# Substitutions in a nanobody against a Bacillales DUF2750 protein

A phenylalanine on one strand of the target, a DUF2750 domain-containing protein from Bacillales, makes a good landmark for this site. The surface around it includes a polar loop rich in asparagine, a few leucines, and a helical stretch where isoleucines mix with aspartates. A binder therefore meets nonpolar side chains, exposed backbone and negative charge close together.

Target sequence: MKLIKQFILKRPAEKRLTYFYAMVVTDEQVWLLRDKNNGDLLLLEDEGEYHFLLPVWPSRSFAEIEAAKIDHNSYEAFNVPLTTFLDDILVDIENDRGIAVIFPNGKDSNIQSRDEIKEMIRNL

Starting nanobody: QLQLVESGGGLVQAGGSMRLSCAASGTITSYHMGWHRQAPGKQRELVAKIFLDNTYYDDSVKGRFTISRDNTKNTVYLQMNSLKVEDTAVYYCAAKIRWFGDYDYWGQGTQVTVSS

Predicted starting complex, target first:
């Protein structure tokens, strides 16, 4: 089980993005991390043009693998409906100049705007 | 301005149960609602929060406390079971619009005292 997940994590960001879309359309859920102490979303600093990045994953196990790399005991995975992610969470994030970063693995990732995600899902 | 009023606090024996209520002056559907508590000499801490079907609980209360809401009554509840002396605190209802950042609206608090 864990070996298969490590294989997926090593794929290029474009392939992980495709995998993410397939999973979230099927499951209609998006996985995120939250601070165990206050329940607030994990947001990452961006050294570029965004105030912060919202990392998201296609499953609990992928989110947990990445949480352990950041800090073993500070974050926990939770899920929201895809509609809540698109119509509530990302609206809040982008209003504060943040953006989603899809399925990060510690090396690379793709950023995706709310509009890009909605367009991709509509075309699946 | 959303106004929040807590009720239901009081004295209870350890092992007992109590339900707190938070009545809001307006519609709460779009708010993240939370219960915080502050024991004497300690910092205020988040106990539980709810938005839509998403709930969060501090580790110290998981399995014992349940947050819920009734949108038709604009009311949030905290059901507290298996109460311990260390649960003694003033409990505050709070609300915010965003998935992150500080709470914007606070109630006046209700005292919960758990006797051994």
């Amino acid at each position: 089980m864990k070996l298969i997940k490590q294989f997926i994590l090593k794929r290029p960001a474009e392939k992980r993005l495709t995998y993410f879309y397939a999973m979230v359309v099927t499951d209609e859920q998006v996985w995120l991390l939250r601070d165990k102490n206050n329940g607030d979303l994990l947001l990452l600093e961006d050294e570029g043009e965004y105030h912060f990045l919202l990392p998201v994953w296609p499953s609990r196990s992928f989110a947990e693998i990445e949480a352990a790399k950041i800090d073993h005991n500070s974050y926990e995975a939770f899920n929201v409906p895809l509609t809540t992610f698109l119509d509530d969470i990302l609206v809040d994030i982008e209003n504060d100049r943040g953006i989603a970063v899809i399925f990060p693995n510690g090396k690379d990732s793709n950023i995706q705007s709310r509009d890009e995600i909605k367009e991709m899902i509509r075309n699946l | 301005q959303l106004q929040l009023v807590e009720s239901g606090g009081g004295l209870v024996q350890a092992g007992g149960s109590m339900r707190l209520s938070c009545a809001a002056s307006g519609t709460i559907t779009s708010y993240h609602m939370g219960w915080h508590r502050q024991a004497p000499g300690k910092q205020r801490e988040l106990v539980a929060k709810i938005f839509l079907d998403n709930t969060y609980y501090d580790d110290s209360v998981k399995g014992r406390f349940t947050i819920s809401r009734d949108n038709t009554k604009n009311t949030v509840y905290l059901q507290m079971n298996s109460l311990k002396v260390e649960d003694t605190a003033v409990y505050y209802c709070a609300a915010k619009i965003r998935w992150f950042g500080d709470y914007d609206y606070w109630g006046q608090g209700t005292q919960v005292t758990v006797s051994s």

Nothing here has been assayed: the structures and all effects on binding are a model's predictions. Residues are numbered sequentially along each chain, with no antibody numbering scheme. Every substitution is in the nanobody, and each mutant is compared with the template, meaning the best design up to that point.

In the starting model, the nanobody's CDR2 lies along target residues R34 to D40 and also reaches F78 and D88. Its CDR3 meets the target's helical stretch from T84 to D96, along with L41, L43, F52 and F78.

## W99Y

Replacing W99 in CDR3 with tyrosine is disfavored by the calculation. The tryptophan rests against target L41, F78, T84 and I89, while its backbone forms a hydrogen bond to D92. The mutant cannot be placed with confidence, so there are no new contacts to compare. Tyrosine is still aromatic, but its smaller ring probably covers this largely nonpolar patch less well.

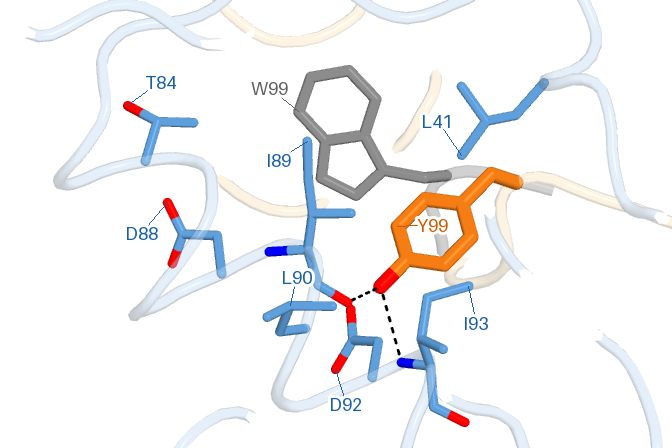
W99Y near target L41, T84, I89 and D92, with the old side chain in gray, the new one in orange and the target's residues in blue. Here and below, any dashes link polar atoms that lie close in one sampled model; the text goes by what most predictions agree on, which may be fewer bonds.

## R98T

The R98T mutant, also in CDR3, is predicted to bind more weakly than the starting design. Arginine forms a salt bridge with D96 in the target's helical stretch, and with threonine the model settles on no reliable arrangement. A short, neutral side chain offers neither the reach nor the charge to pair with that aspartate, which is the likely cost. R98 stays.

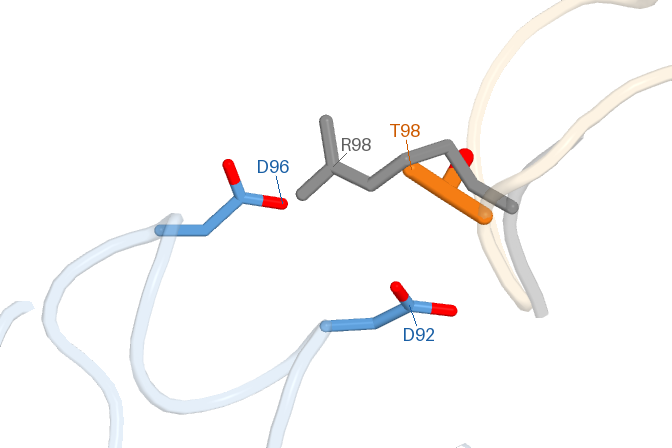
R98T beside target D92 and D96.

## F100L

With leucine in place of F100 in CDR3, the nanobody is predicted to bind more tightly. Phenylalanine touches target L43, F52, D92, I93 and D96, and leucine keeps only F52, I93 and D96. Its neighbors adjust, however. Binder R98 gains a salt bridge to target D92 and a hydrogen bond to that residue's backbone, and binder W99 exchanges contact with target T84 for D88. The salt bridge from binder K96 to target D40 is lost.

One reading is that a smaller hydrophobic side chain still satisfies the target's F52 and I93 while letting CDR3 settle better against the helical surface. F100L is carried forward.

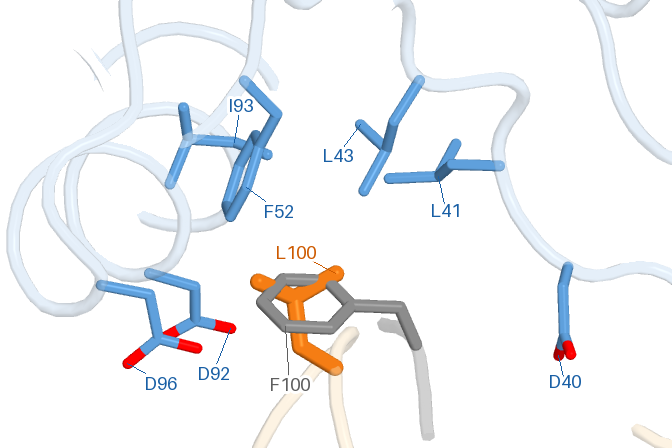
F100L among target L43, F52, D92, I93 and D96.

## L100K

Lysine at the same position, L100K, is strongly disfavored. The template's leucine lies against target F52, I93 and D96, whereas the lysine mutant has no dependable docking geometry. The nearby aspartates might seem to invite a positive charge, but the position also faces hydrocarbon, and stripping water from an ammonium group there probably costs more than any ion pair would return.

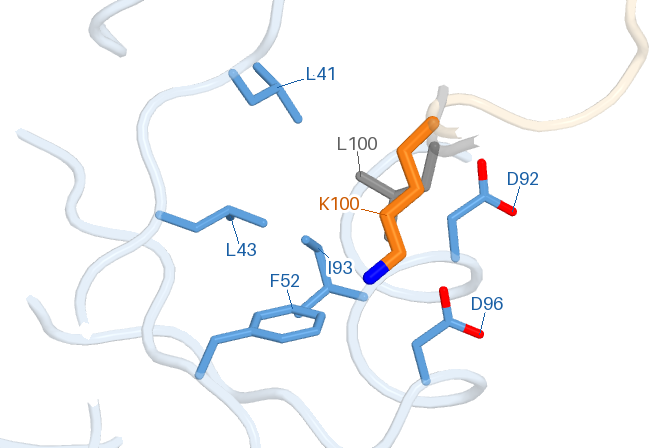
L100K laid onto the template's pose, with target F52, D92, I93 and D96.

## W99L

The W99L mutant is predicted to bind far more weakly. In this template the tryptophan spans target L41, F78, D88 and I89, and with leucine the calculation finds no convincing complex. Hydrophobicity alone appears insufficient here, since a compact, branched side chain cannot cover the same ground as a broad, flat indole.

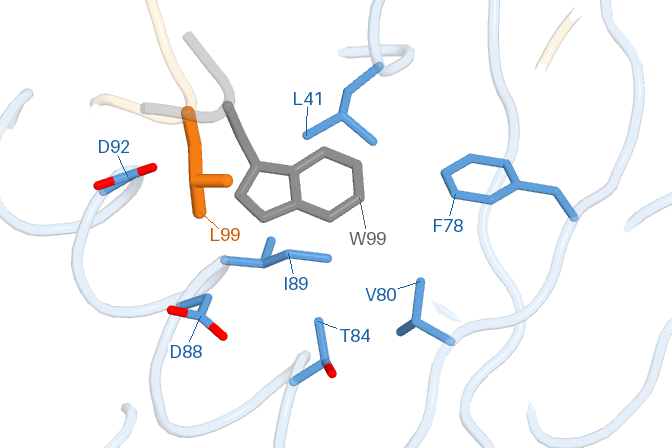
W99L superimposed on the template's pose, near target L41, F78, D88 and I89.

## W99Y with L100 in place

W99Y, now made on the template carrying L100, is heavily disfavored by the calculation. The indole's contacts with target L41, F78, D88 and I89 have no counterpart to inspect, because the mutant's placement is uncertain. The leucine next door evidently does nothing to make tyrosine an adequate replacement, and W99 is kept.

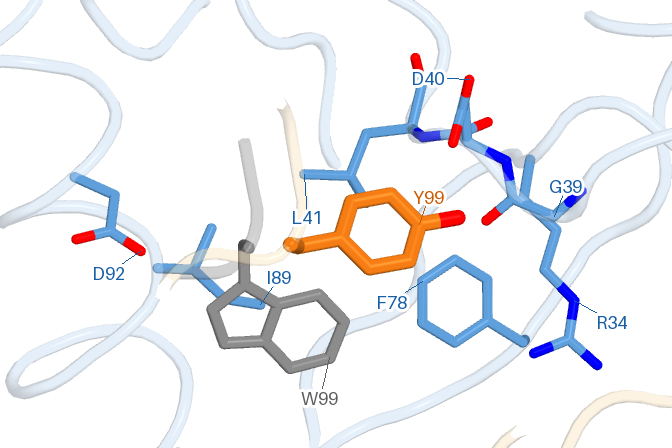
W99Y laid onto the template's pose, with target D40, L41, F78, I89 and D92.

## Y56D

In CDR2, changing Y56 to aspartate gives much weaker predicted binding. The tyrosine lies along target R34, K36, N38 and G39 and hydrogen-bonds to the backbone of K36, N37 and N38. No trustworthy pose emerges for the mutant. Aspartate could in principle pair with the target's arginine or lysine, but it removes the ring that covers this loop, and that loss seems to matter more.

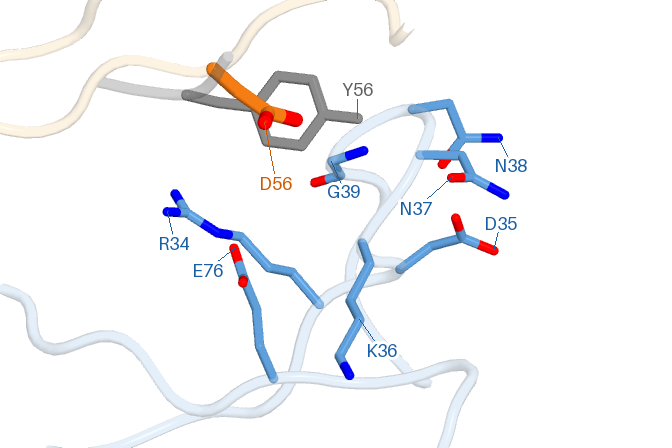
Y56D beside target R34, K36, N37, N38 and G39.

## Y56R

The opposite charge, Y56R, is also strongly disfavored. Arginine is long and can donate hydrogen bonds to backbone carbonyls, yet the model finds no secure arrangement to replace the tyrosine's fit against the loop. Repulsion from target R34 and K36 may contribute. Since both charges fare badly, though, the simpler inference is that the position needs an aromatic face.

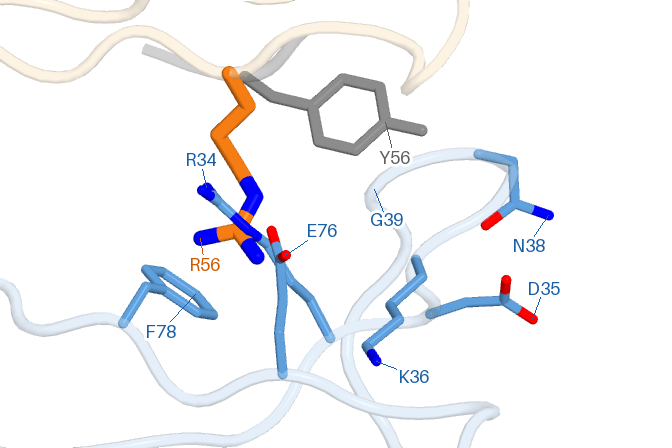
Y56R overlaid on the template's pose, near target R34, K36, N38 and E76.

## F51Y

Adding a hydroxyl to CDR2 through F51Y is favored by the calculation. Phenylalanine simply leans against target D88, while tyrosine preserves that contact and also forms a hydrogen bond to it. Binder W99 gains a hydrogen bond to the same aspartate.

A carboxylate is a strong acceptor, and a bare phenyl ring has no good donor to offer it. The benefit plausibly comes from giving target D88 polar partners without surrendering the ring. Y51 joins L100 in the template.

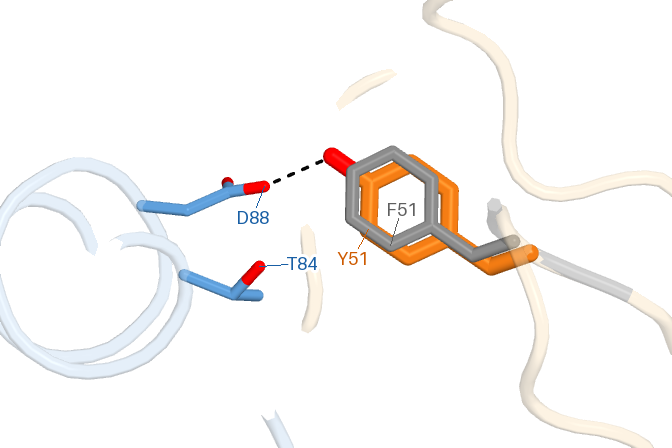
F51Y with target T84 and D88.

## W99Y with Y51 and L100 in place

On this template, W99Y is again predicted to bind much more weakly. Tryptophan now touches target L41, F78, V80, D88 and I89, besides hydrogen-bonding to D88, and the tyrosine mutant yields no pose worth interpreting. Tyrosine has a donor too, but at the tip of its ring, so it probably cannot reproduce the indole's combination of nonpolar coverage and polar geometry.

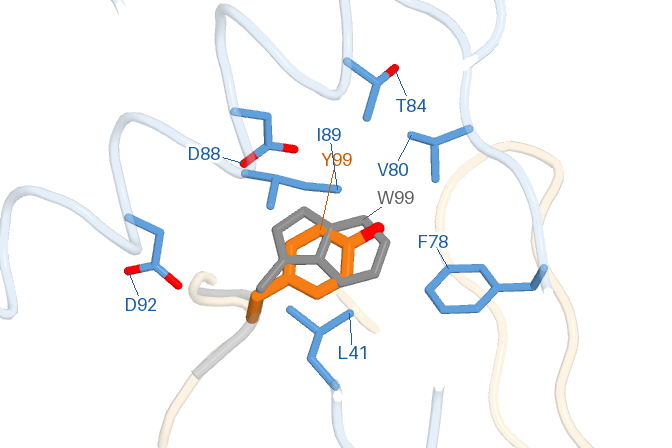
W99Y among target L41, F78, V80, D88 and I89.

## L100H

The calculation disfavors histidine in place of L100. This mutant does have an interpretable pose, in which histidine retains target F52 and D96, picks up L43 and loses I93. Elsewhere, binder K49 and K96 gain salt bridges to target D40, and binder W99 shifts its packing from target D88 to D92.

The added salt bridges are not enough to compensate. A polar ring is probably a poorer partner for this hydrophobic spot, and the lost contact with target I93 may be part of the cost. L100 remains.

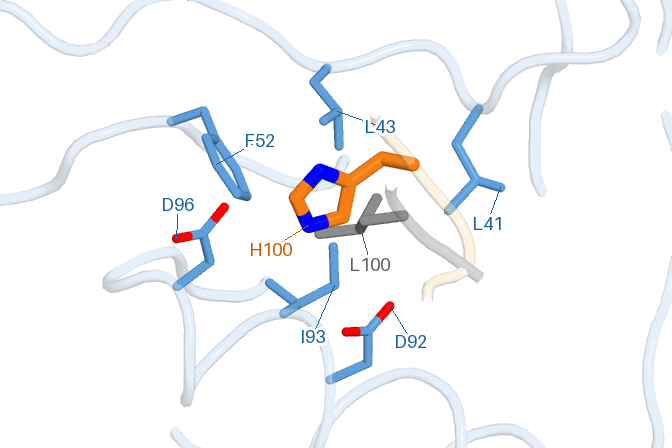
L100H near target L43, F52, I93 and D96.

## L100K with Y51 in place

Repeating L100K in the presence of Y51 gives a mutant predicted to bind far more weakly. Leucine's contacts with target F52, I93 and D96 once more give way to a complex the model cannot define. The added hydrogen bonding at target D88 apparently does not offset a charge placed against nonpolar side chains.

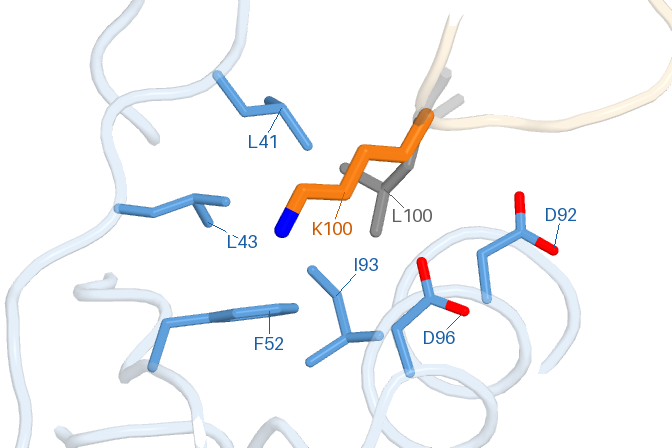
L100K placed on the template's pose, alongside target L43, F52, I93 and D96.

## W99D

Aspartate in place of W99 is strongly disfavored. The substitution removes the ring that covers target L41, F78, V80 and I89, as well as the donor for D88, and leaves no credible pose. It would also bring a negative charge close to target D88 and D92, so repulsion may compound the loss of packing.

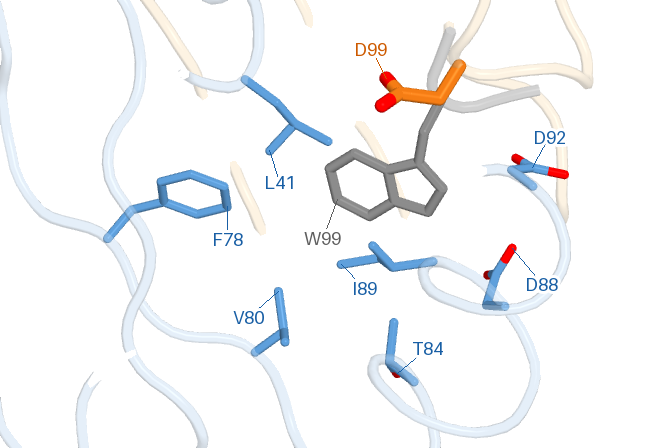
W99D laid onto the template's pose, with target L41, F78, D88, I89 and D92.

## Y56N

The Y56N mutant is predicted to bind much more weakly than the template. Tyrosine's packing and hydrogen bonds along target R34 to G39 are replaced by nothing the model can position reliably. Asparagine is neutral and can form hydrogen bonds, so charge alone cannot account for the results at this position. The missing ring is what the aspartate, arginine and asparagine mutants have in common.

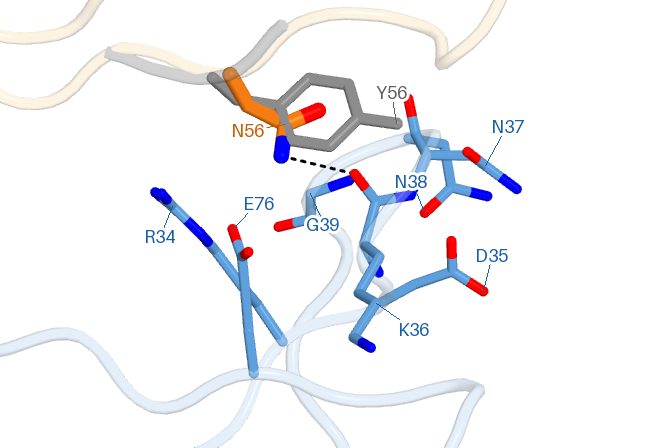
Y56N next to target R34, K36, N37, N38 and G39.

## W99H

Exchanging W99 for histidine is heavily disfavored. Histidine has a ring NH that might in principle serve target D88, but it offers much less surface to L41, F78, V80 and I89. The mutant's binding mode is unresolved, so it remains an inference that a donor on a small ring cannot do the indole's job.

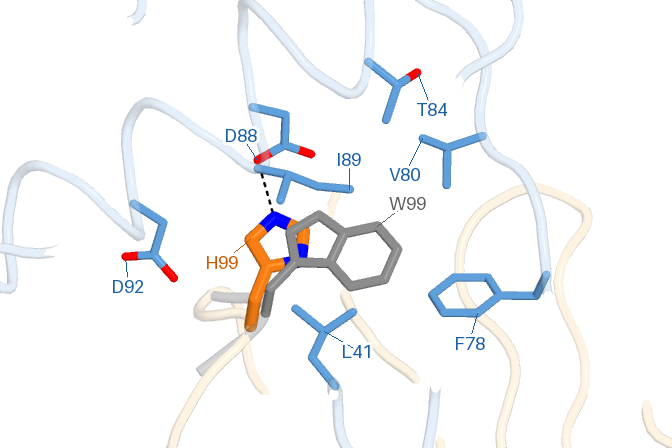
W99H among target L41, F78, V80, D88 and I89.

## Y56W

Tryptophan in place of Y56 is predicted to make the nanobody bind more tightly. It keeps the tyrosine's contacts with target R34, K36, N38 and G39 and extends the packing to N37. The hydrogen bond to the backbone of target K36 survives, while those to N37 and N38 disappear.

Broader coverage thus appears to outweigh the lost hydrogen bonds. Even a polar loop presents flat peptide groups and the aliphatic stems of long side chains, on which a large ring can lie. W56 is carried into the template.

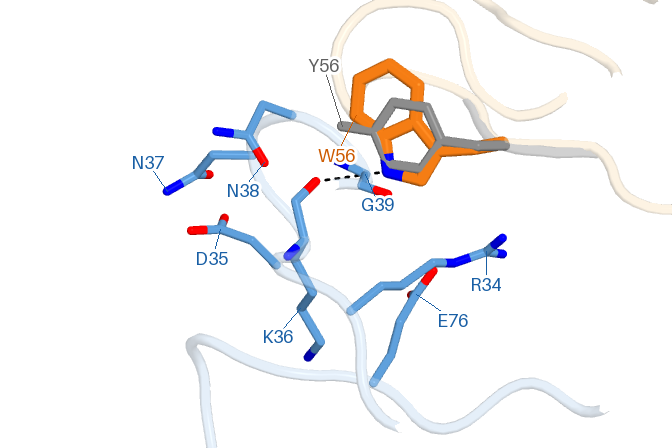
Y56W against target R34, K36, N37, N38 and G39.

## W99N

The W99N substitution is strongly disfavored by the calculation. Asparagine touches target D40 and L41 and hydrogen-bonds to the L41 backbone, giving up the tryptophan's contacts with F78, D88, I89 and D92.

The change spreads through the interface. Binder Y51 leaves target D88 and hydrogen-bonds to D92, and binder R98 loses its bond to the D92 backbone. Binder L46 and L52 make new contacts with target N38 and T84, respectively. This rearrangement suggests that the tryptophan both covers the hydrophobic patch and holds the neighboring loops in register. The template keeps W99.

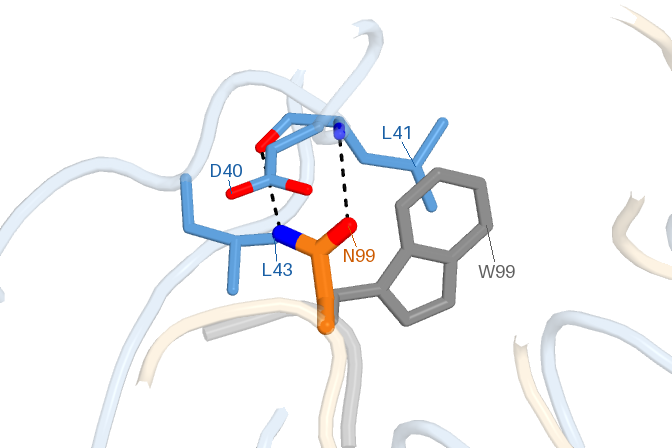
W99N with the previous binder laid onto the new pose, near target D40, L41 and L43.

## F51Y, Y56W and F100L together

The best design of the series carries F51Y, Y56W and F100L. It is predicted to bind far more tightly than the starting nanobody, although confidence in its modelled interface is only moderate.

Final nanobody: QLQLVESGGGLVQAGGSMRLSCAASGTITSYHMGWHRQAPGKQRELVAKIYLDNTWYDDSVKGRFTISRDNTKNTVYLQMNSLKVEDTAVYYCAAKIRWLGDYDYWGQGTQVTVSS

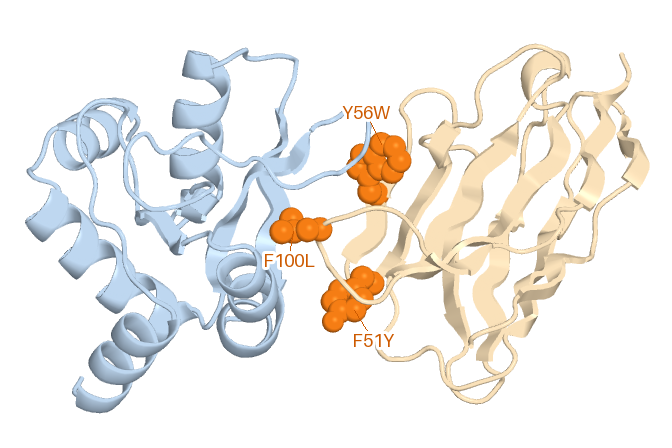
The whole final complex, with the target in pale blue, the binder in pale orange and the side chains changed by F51Y, Y56W and F100L as orange spheres.

## What this target wants from a binder

In CDR3, the predictions favor tryptophan at position 99, where it covers target L41, F78 and I89 and hydrogen-bonds to D88. Position 100 does best with a medium-sized hydrophobic side chain against target F52 and I93, with leucine preferred to phenylalanine. At position 98, arginine is favored over threonine and pairs with target D92 and D96.

In CDR2, the predictions favor a large aromatic at position 56 to lie along target R34 to G39, with tryptophan ahead of tyrosine. At position 51 they favor tyrosine, whose ring carries a donor for target D88. Binder K49, N54 and T55 also meet target D40, F78 and R34, respectively, but no mutant tests their contribution.

The calculations argue against smaller side chains at position 99, whether aromatic, aliphatic or polar, against lysine or histidine at 100, and against trading the ring at 56 for a charged group or an amide. Although the site carries many charges, the favored designs keep nonpolar surface at these positions and arrange their salt bridges and hydrogen bonds around it.